Side-chain replacements in a nanobody against an ArsR family regulator

The target is an ArsR family transcriptional regulator from Maricaulis.

Target sequence: MKARNALAGFAALAHPVRLALFRTLCDQAPEPASAGELAQGFDIPPSTMTGHLQALERAGLIRAERRSRFMLYSLNPAGTRELVSFLVDECCHNRPDLIGTDDEALEKAS

Starting nanobody, numbered sequentially along its chain: QVQLVESGGGMVQPGGSLRLSCAASGFVFKFFPMSWVRRAPGKGPEWVSTIRVARGRTSYADSVKGRFTISRDNAKNTLYLQMNSLKPEDTALYYCTATSPRYYDLDLTERAYWGQGTQVTVSS

Predicted complex (target, then binder):
Amino acid sequence: MKARNALAGFAALAHPVRLALFRTLCDQAPEPASAGELAQGFDIPPSTMTGHLQALERAGLIRAERRSRFMLYSLNPAGTRELVSFLVDECCHNRPDLIGTDDEALEKAS
Amino acid sequence: QVQLVESGGGMVQPGGSLRLSCAASGFVFKFFPMSWVRRAPGKGPEWVSTIRVARGRTSYADSVKGRFTISRDNAKNTLYLQMNSLKPEDTALYYCTATSPRYYDLDLTERAYWGQGTQVTVSS
């Protein structure tokens, strides 16, 4: 994953509604949700919800699927893994101690 | 109109079990983090447990870990609390609460919806 793509991912998550939206779709993955359901559940206007969903989709963190007359959104595991891997591999790849404790690293190594 | 209706409370001896239910309506239940909060006589509210959407994303107060199990059925819009190994100190009014994911992740729990509560009494 290139740094430009990682930056887009972080920027998409750097918003209170988009972070909560992403976490909601993570919690129910792989089950999708419509923009209408999400707008109602989050109590925000449908056009605002669509904007947030499109920002997450453009960043590759969620995916859209047309089903009949509705657009359905769900977590994109591949794009999410790429963003996490960028942090681990490109930023901290030689220093696992930077993102964990020595005790935690020893437990995982066993 | 949001409604949360708790049931399943009652009197039980120490060491006994109860299962609480909370029937929810008026919101998109499957998106809402749900919690149980209890109020013992003469005390303020005490958080007991929270469940996010499916897949067992749960958390518990230390005082109830290993004894209480929170669960939900999104198809029935119902929240549950299985309470085992009950103690006299578990005596309280138990409330079901719901917080929109919009506010929950910002720690704005003062915007939660609350039920009327169901009484649990643990005594010999």

All structures and outcomes here are computed predictions, and none has been confirmed by experiment.

How does arginine in place of the binder's Phe31, a CDR1 residue that rests against the target's Thr24, Ala33, Glu37 and Leu38, change predicted affinity? It probably lowers it sharply, and the starting design remains the incumbent, the best design so far. The mutant cannot be placed reliably on the target, so its contacts are unknown. Although Glu37 offers a possible charge partner, the surface around Ala33 and Leu38 probably suits a nonpolar side chain.

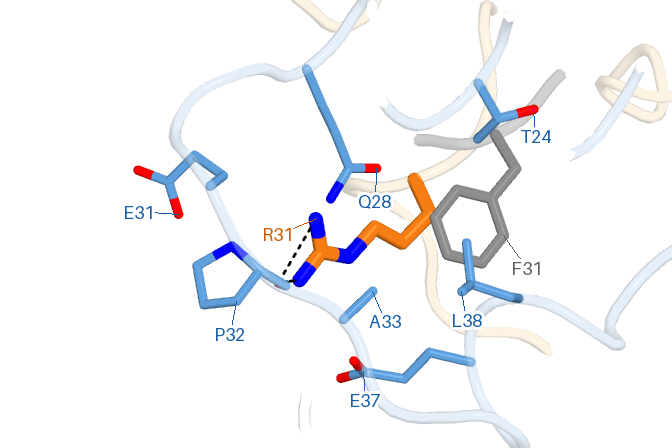
Arginine in place of Phe31 near the target's Thr24, Ala33, Glu37 and Leu38, with the old side chain gray, the new one orange and target residues blue. Dashes in these pictures mark polar contacts in a single prediction; the text counts only contacts that most of the models share.

What is the net effect on predicted binding of leucine in place of the binder's Phe32, which only grazes the target's Gly41? A large loss is predicted, and the incumbent stays. No dependable bound arrangement emerges, and so faint a contact does not explain the drop. The ring may help support the binder's own loops.

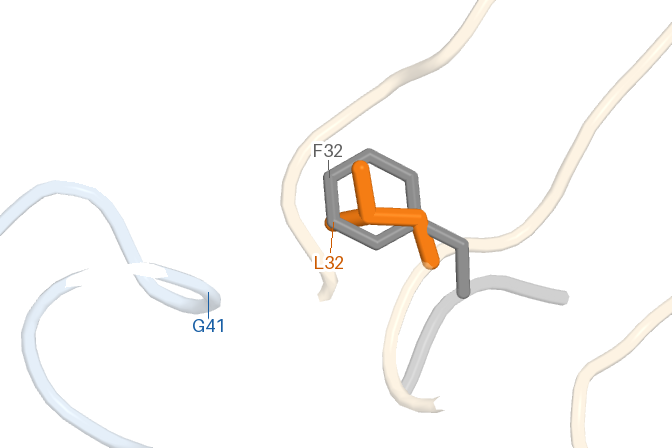
Leucine in place of Phe32, with the target's Gly41.

In CDR2, the binder's Arg52 forms a salt bridge with the target's Asp27 while lying near the like-charged Arg23, and the binder's Arg55 hydrogen-bonds to the target backbone at Ala29. Do glutamate in place of Arg52 and histidine in place of both Arg55 and the well-packed Phe31 improve predicted binding? No, they make it far worse, and none is kept. The modelled complex is uncertain. Glutamate could repel Asp27, and histidine is more polar than phenylalanine, but the blame cannot be divided among the three.

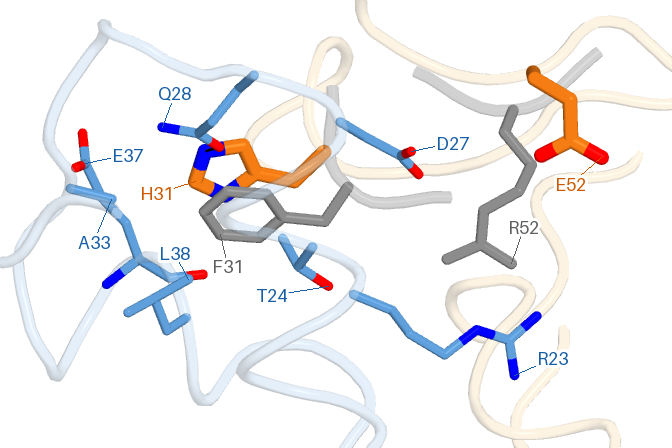
Histidine in place of Phe31 and glutamate in place of Arg52, with the target's Arg23, Asp27, Glu37 and Leu38.

Could histidine in place of the binder's Val28, which lies in CDR1 against the target's Gln40 and Gly41, weaken the modelled interaction? Yes, it likely weakens it, and valine stays. The mutant has no trustworthy placement from which to read contacts. One possibility is that a rigid ring fits poorly against this stretch of target helix.

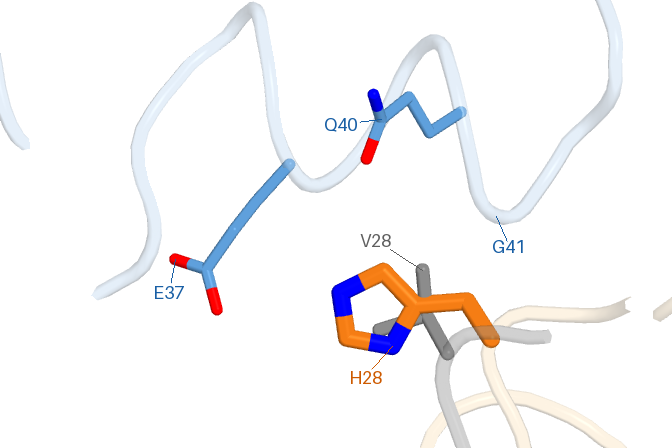
Histidine in place of Val28, with the target's Glu37, Gln40 and Gly41.

How does predicted affinity change with threonine in place of Val28, leucine in place of Lys30 and lysine in place of Arg52? The valine touches the target's Gln40 and Gly41, while the other two binder residues form salt bridges with Glu37 and Asp27, respectively. Affinity is expected to fall steeply, and the incumbent holds. No clear binding geometry emerges. Leucine cannot pair with Glu37, and lysine may not reproduce arginine's fit against Asp27, though neither effect is isolated.

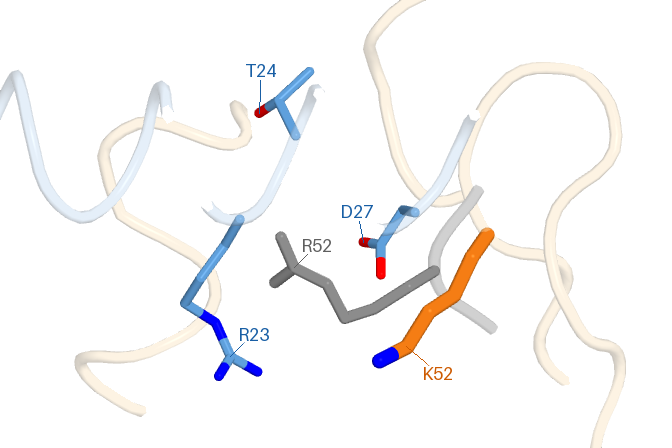
Lysine in place of Arg52, with the target's Arg23, Thr24 and Asp27.

In CDR3, the binder's Arg102 hydrogen-bonds to the backbone of the target's Asp43 and leans on Ile44. What is the net effect of tryptophan in place of Arg102? The prediction is a large loss in binding, so arginine stays. The mutant's position on the target is unresolved. A flexible side chain with several hydrogen-bond donors probably suits this target loop better than a broad, rigid ring.

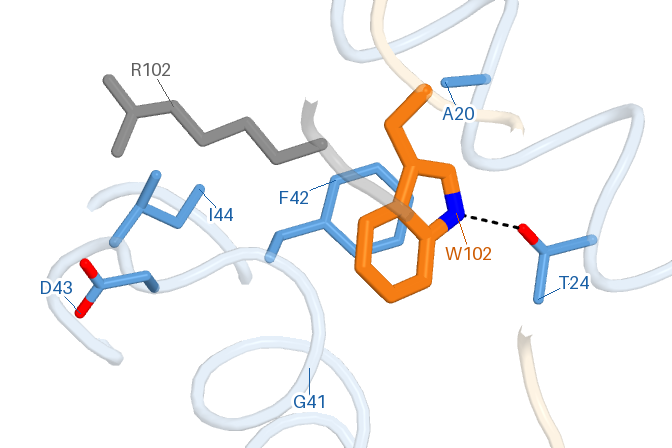
Tryptophan in place of Arg102, with the target's Phe42, Asp43 and Ile44.

Does lysine in place of Val28, next to the target's Gln40 and Gly41, make the modelled binder stick better? No, predicted binding stays roughly where it was, and the incumbent is retained. Lysine keeps both contacts and adds a hydrogen bond to Gln40, while the binder's Asp105 stops packing against the target's Arg23. These changes may offset each other. Lysine's flexibility could explain why it is tolerated where histidine is not.

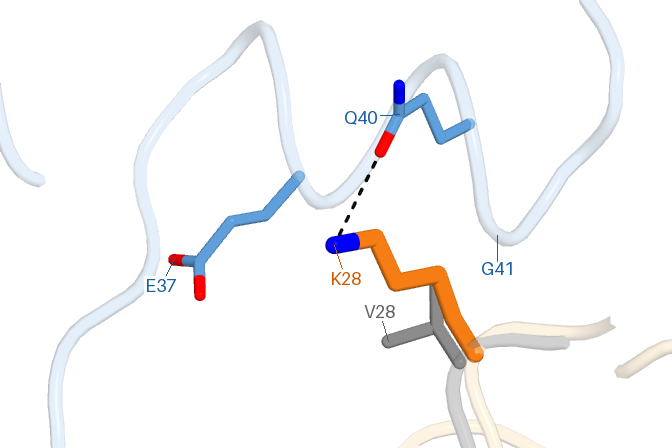
Lysine in place of Val28, with the target's Glu37, Gln40 and Gly41.

Could isoleucine in place of Arg55, which hydrogen-bonds to the target backbone at Ala29, weaken the predicted interaction? That is unlikely; it should stay similar, and the incumbent is unchanged. Isoleucine gives up the bond and merely brushes the target's Asp27, which suggests that the bond contributes little.

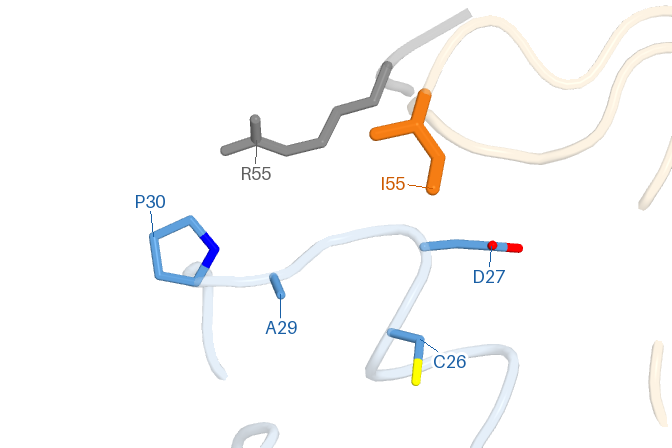
Isoleucine in place of Arg55, with the target's Asp27, Ala29 and Pro30.

How does tyrosine in place of Asp105, a CDR3 residue that lies against the target's Arg23 and forms a salt bridge with it, change predicted affinity? It probably raises it greatly, and this mutant becomes the incumbent. Tyr105 lies along the target's Ala20, Arg23, Thr24 and Asp27, hydrogen-bonds to Asp27, and uses its backbone to bond with Arg23. Elsewhere, the binder's Arg102 gains a hydrogen bond to the target backbone at Phe42, and the binder's Phe31 loses its packing on Thr24. A ring that covers successive helical turns and carries a polar tip seems to be worth more here than the charge pair.

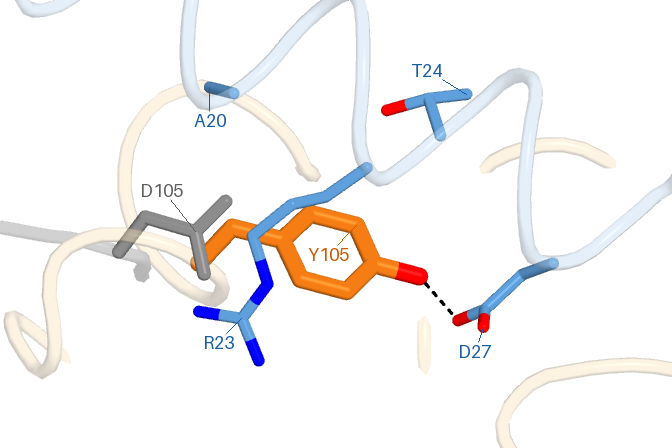
Tyrosine in place of Asp105, with the target's Ala20, Arg23, Thr24 and Asp27.

What is the net effect of giving the incumbent glycine in place of Ala54, a CDR2 residue with no consistent target contact? A net gain in binding is predicted, and Gly54 is carried forward with Tyr105. The glycine lightly touches the target's Asp27 and Gln28, and the backbone of the binder's Arg55 now hydrogen-bonds to that of Asp27. The binder's Arg102 loses its bond to the target's Phe42. Glycine permits backbone angles that alanine disfavors, which may let CDR2 settle closer to the helix.

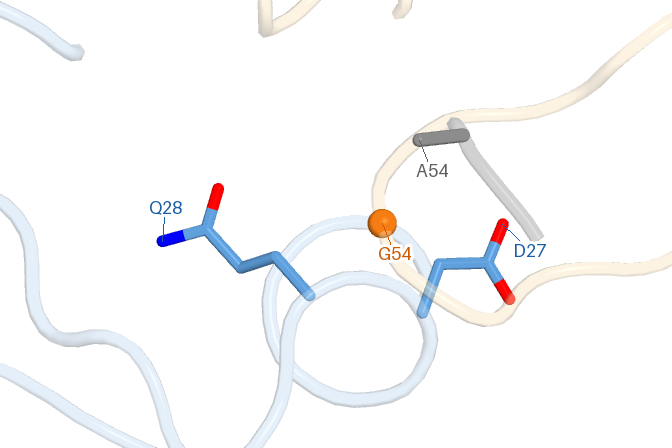
Glycine in place of Ala54, with the earlier binder overlaid on the new pose beside the target's Asp27 and Gln28.

Does isoleucine in place of Leu106, the CDR3 residue resting on the target's Pro16, improve predicted binding? No, it stays about level, and leucine is retained. Isoleucine makes the same contact, so this nonpolar spot appears to accept either shape.

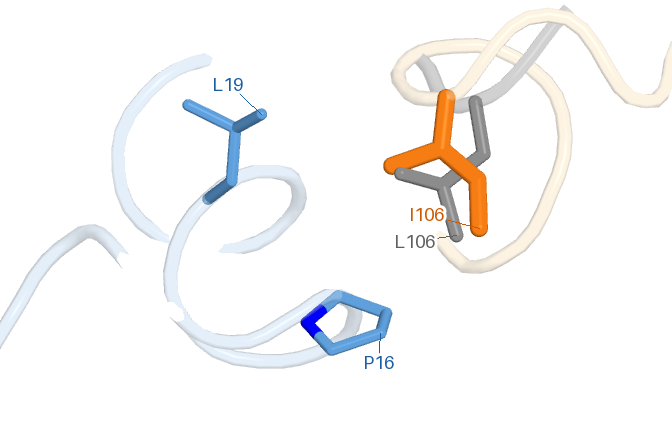
Isoleucine in place of Leu106, with the target's Pro16 and Leu19.

Could aspartate in place of Glu110, a CDR3 residue with no lasting target contact, weaken the modelled interaction? Probably not; it should remain much the same, and the incumbent stays. Aspartate also makes no regular contact, and it preserves the charge, so the interface presumably changes little.

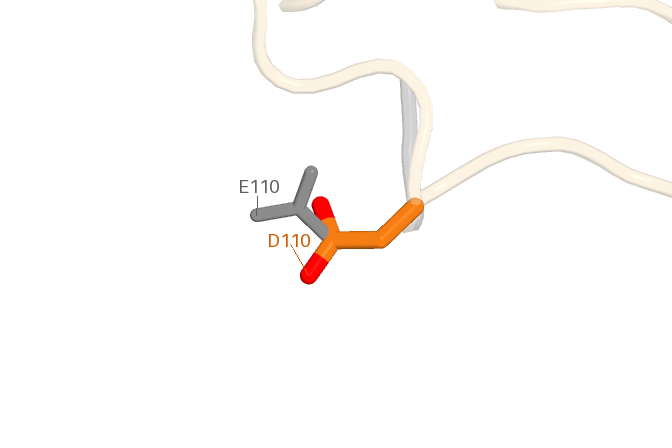
Aspartate in place of Glu110, with no target residue near enough to be drawn.

How does threonine in place of Ser100, a CDR3 residue that skims the target's Gly41 and Phe42, change predicted affinity? It probably lowers it a great deal, and serine stays. Threonine retains only a faint contact with Gly41, a difference too small to explain the result. Its branch next to the backbone may crowd the site or alter the loop's shape.

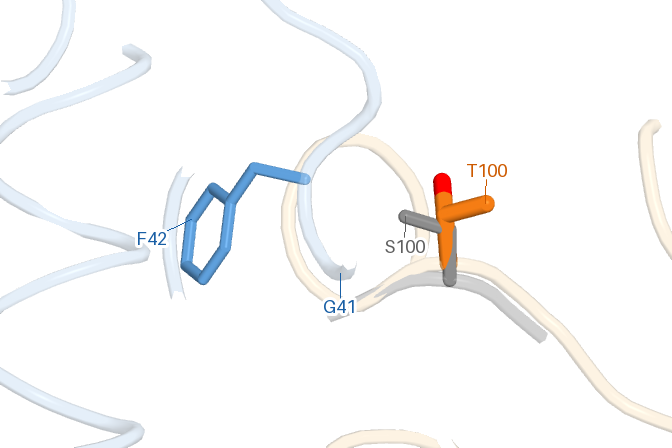
Threonine in place of Ser100, with the target's Gly41 and Phe42.

What is the net effect of arginine in place of Ser100, at the same light contact with the target's Gly41 and Phe42? Essentially no change in binding is predicted, and the incumbent keeps serine. Arginine hydrogen-bonds to the Gly41 backbone and lies against the target's Phe42 and Asp43, without evident benefit. Size alone therefore seems unlikely to be threonine's problem, since a much longer side chain fits when it is unbranched at its base.

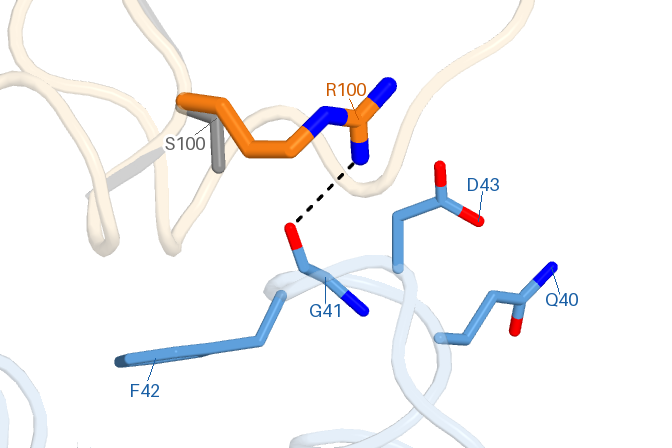
Arginine in place of Ser100, with the target's Gly41, Phe42 and Asp43.

The binder's Gly56 grazes the target's Asp27, its Tyr105 covers the target helix from Ala20 to Asp27, and its Leu106 meets Pro16. Do alanine in place of Gly56, asparagine in place of Tyr105 and aspartate in place of Leu106 improve predicted binding? No, it becomes far worse, and all three are dropped. Ala56 and Asp106 make no sustained contact, while Asn105 touches the target's Leu19 and hydrogen-bonds to Arg23 and the Pro16 backbone. These polar contacts probably fail to make up for the lost packing, though each replacement's share is unknown.

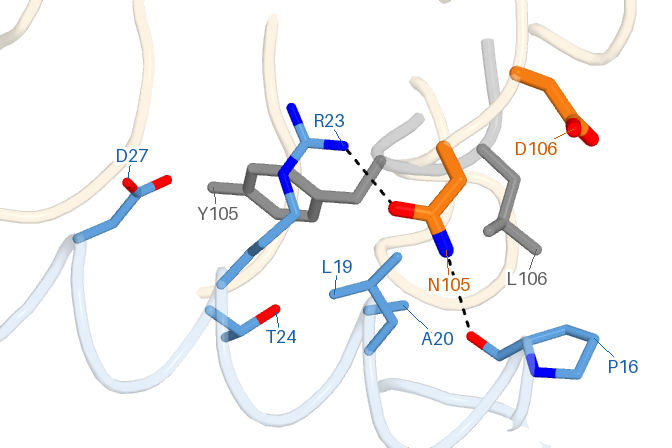
Asparagine in place of Tyr105 and aspartate in place of Leu106, with the target's Pro16, Leu19, Arg23 and Asp27.

Could arginine in place of Lys30, leucine in place of Phe31 and glycine in place of Val53 together weaken the predicted interaction? On the target, the lysine pairs with Glu37, the phenylalanine covers Ala33, Glu37 and Leu38, and the valine rests on Asp27. Weakening is unlikely; the interaction is expected to strengthen, and all three enter the incumbent. Arg30 keeps the salt bridge and bonds through its backbone to the target's Gln28, Leu31 sits against Gln28 and Leu38, and Gly53 just reaches Asp27 and Gln28. The binder's Pro101 gains contact with the target's Thr24, its Arg102 regains the bond to Phe42, and its Val28 no longer packs against Gly41. Smaller residues at 31 and 53 may let the loops reseat, but no single replacement can be credited.

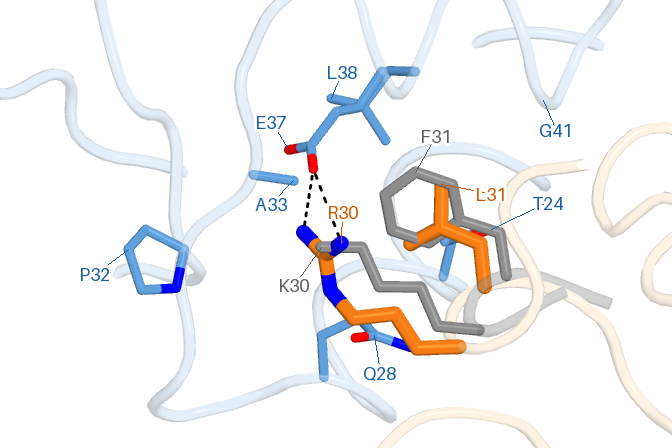
Leucine in place of Phe31 and arginine in place of Lys30, with the target's Thr24, Gln28, Glu37 and Leu38.

How does predicted affinity change with asparagine in place of Gly53, threonine in place of Arg55 and tryptophan in place of Arg102? On the target, the glycine brushes Asp27 and Gln28, the first arginine shares a backbone hydrogen bond with Asp27, and the second bonds to the Phe42 and Asp43 backbone while touching Phe42 and Ile44. Affinity is expected to drop sharply, and the incumbent stands. Asn53 bonds to the target backbone at Thr24, Thr55 hardly reaches Asp27, and Trp102 lies against the target's Pro16, Val17 and Phe42 without arginine's hydrogen bonds. The binder's Leu31 and Pro101 gain contacts with Glu37 and Gly41, respectively, and its Arg30 loses the bond to Gln28. Tryptophan is a likely contributor, since alone it is predicted to harm the starting design.

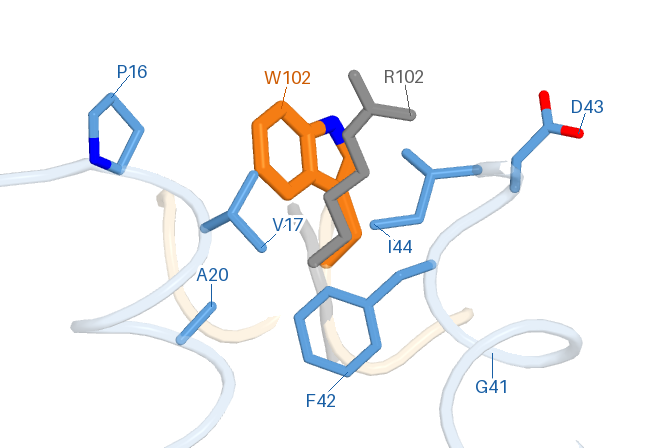
Tryptophan in place of Arg102, with the target's Pro16, Val17, Phe42, Asp43 and Ile44.

What is the net effect of leucine in place of Arg55, whose backbone hydrogen-bonds to that of the target's Asp27? No appreciable effect on binding is predicted, and arginine stays. Leucine loses the bond and keeps only a glancing contact with Asp27. As with isoleucine, the result suggests that this position depends little on arginine.

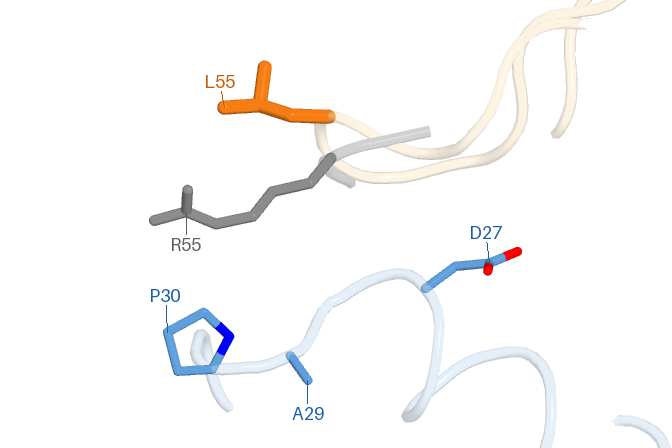
Leucine in place of Arg55, with the target's Asp27, Ala29 and Pro30.

The best design overall differs from the start by Arg30, Leu31, Gly53, Gly54 and Tyr105. It is predicted to bind far better than the starting nanobody, and its interface is modelled with confidence.

Final sequence: QVQLVESGGGMVQPGGSLRLSCAASGFVFRLFPMSWVRRAPGKGPEWVSTIRGGRGRTSYADSVKGRFTISRDNAKNTLYLQMNSLKPEDTALYYCTATSPRYYYLDLTERAYWGQGTQVTVSS

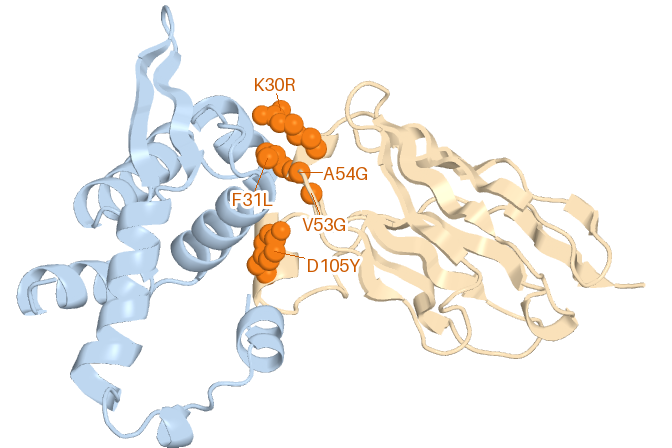
The whole final complex, with the target pale blue, the binder pale orange and the side chains that differ from the start as orange spheres.

Against this target, the predictions favor a binder that covers helical surface and anchors that packing with polar contacts. In CDR3, they favor tyrosine at 105 along the target's Ala20 to Asp27, arginine at 102 to bond with the target backbone at Phe42 and Asp43, and leucine or isoleucine at 106 against Pro16. The binder's Pro101, never varied, adds packing on the target's Thr24 and Phe42. In CDR1, the preferred designs have a positive residue at 30 facing the target's Glu37, a nonpolar one at 31 against Leu38, and phenylalanine at 32. In CDR2, they pair Arg52 with the target's Asp27 and have glycine at 54, while Gly53 is supported only together with Arg30 and Leu31.

The predictions leave some freedom at binder positions 55 and 110. They argue against arginine at 31, leucine at 32, histidine at 28, threonine at 100 and tryptophan at 102, and against combinations that disturb the salt bridges at 30 and 52 or trade the packing at 105 and 106 for short polar side chains.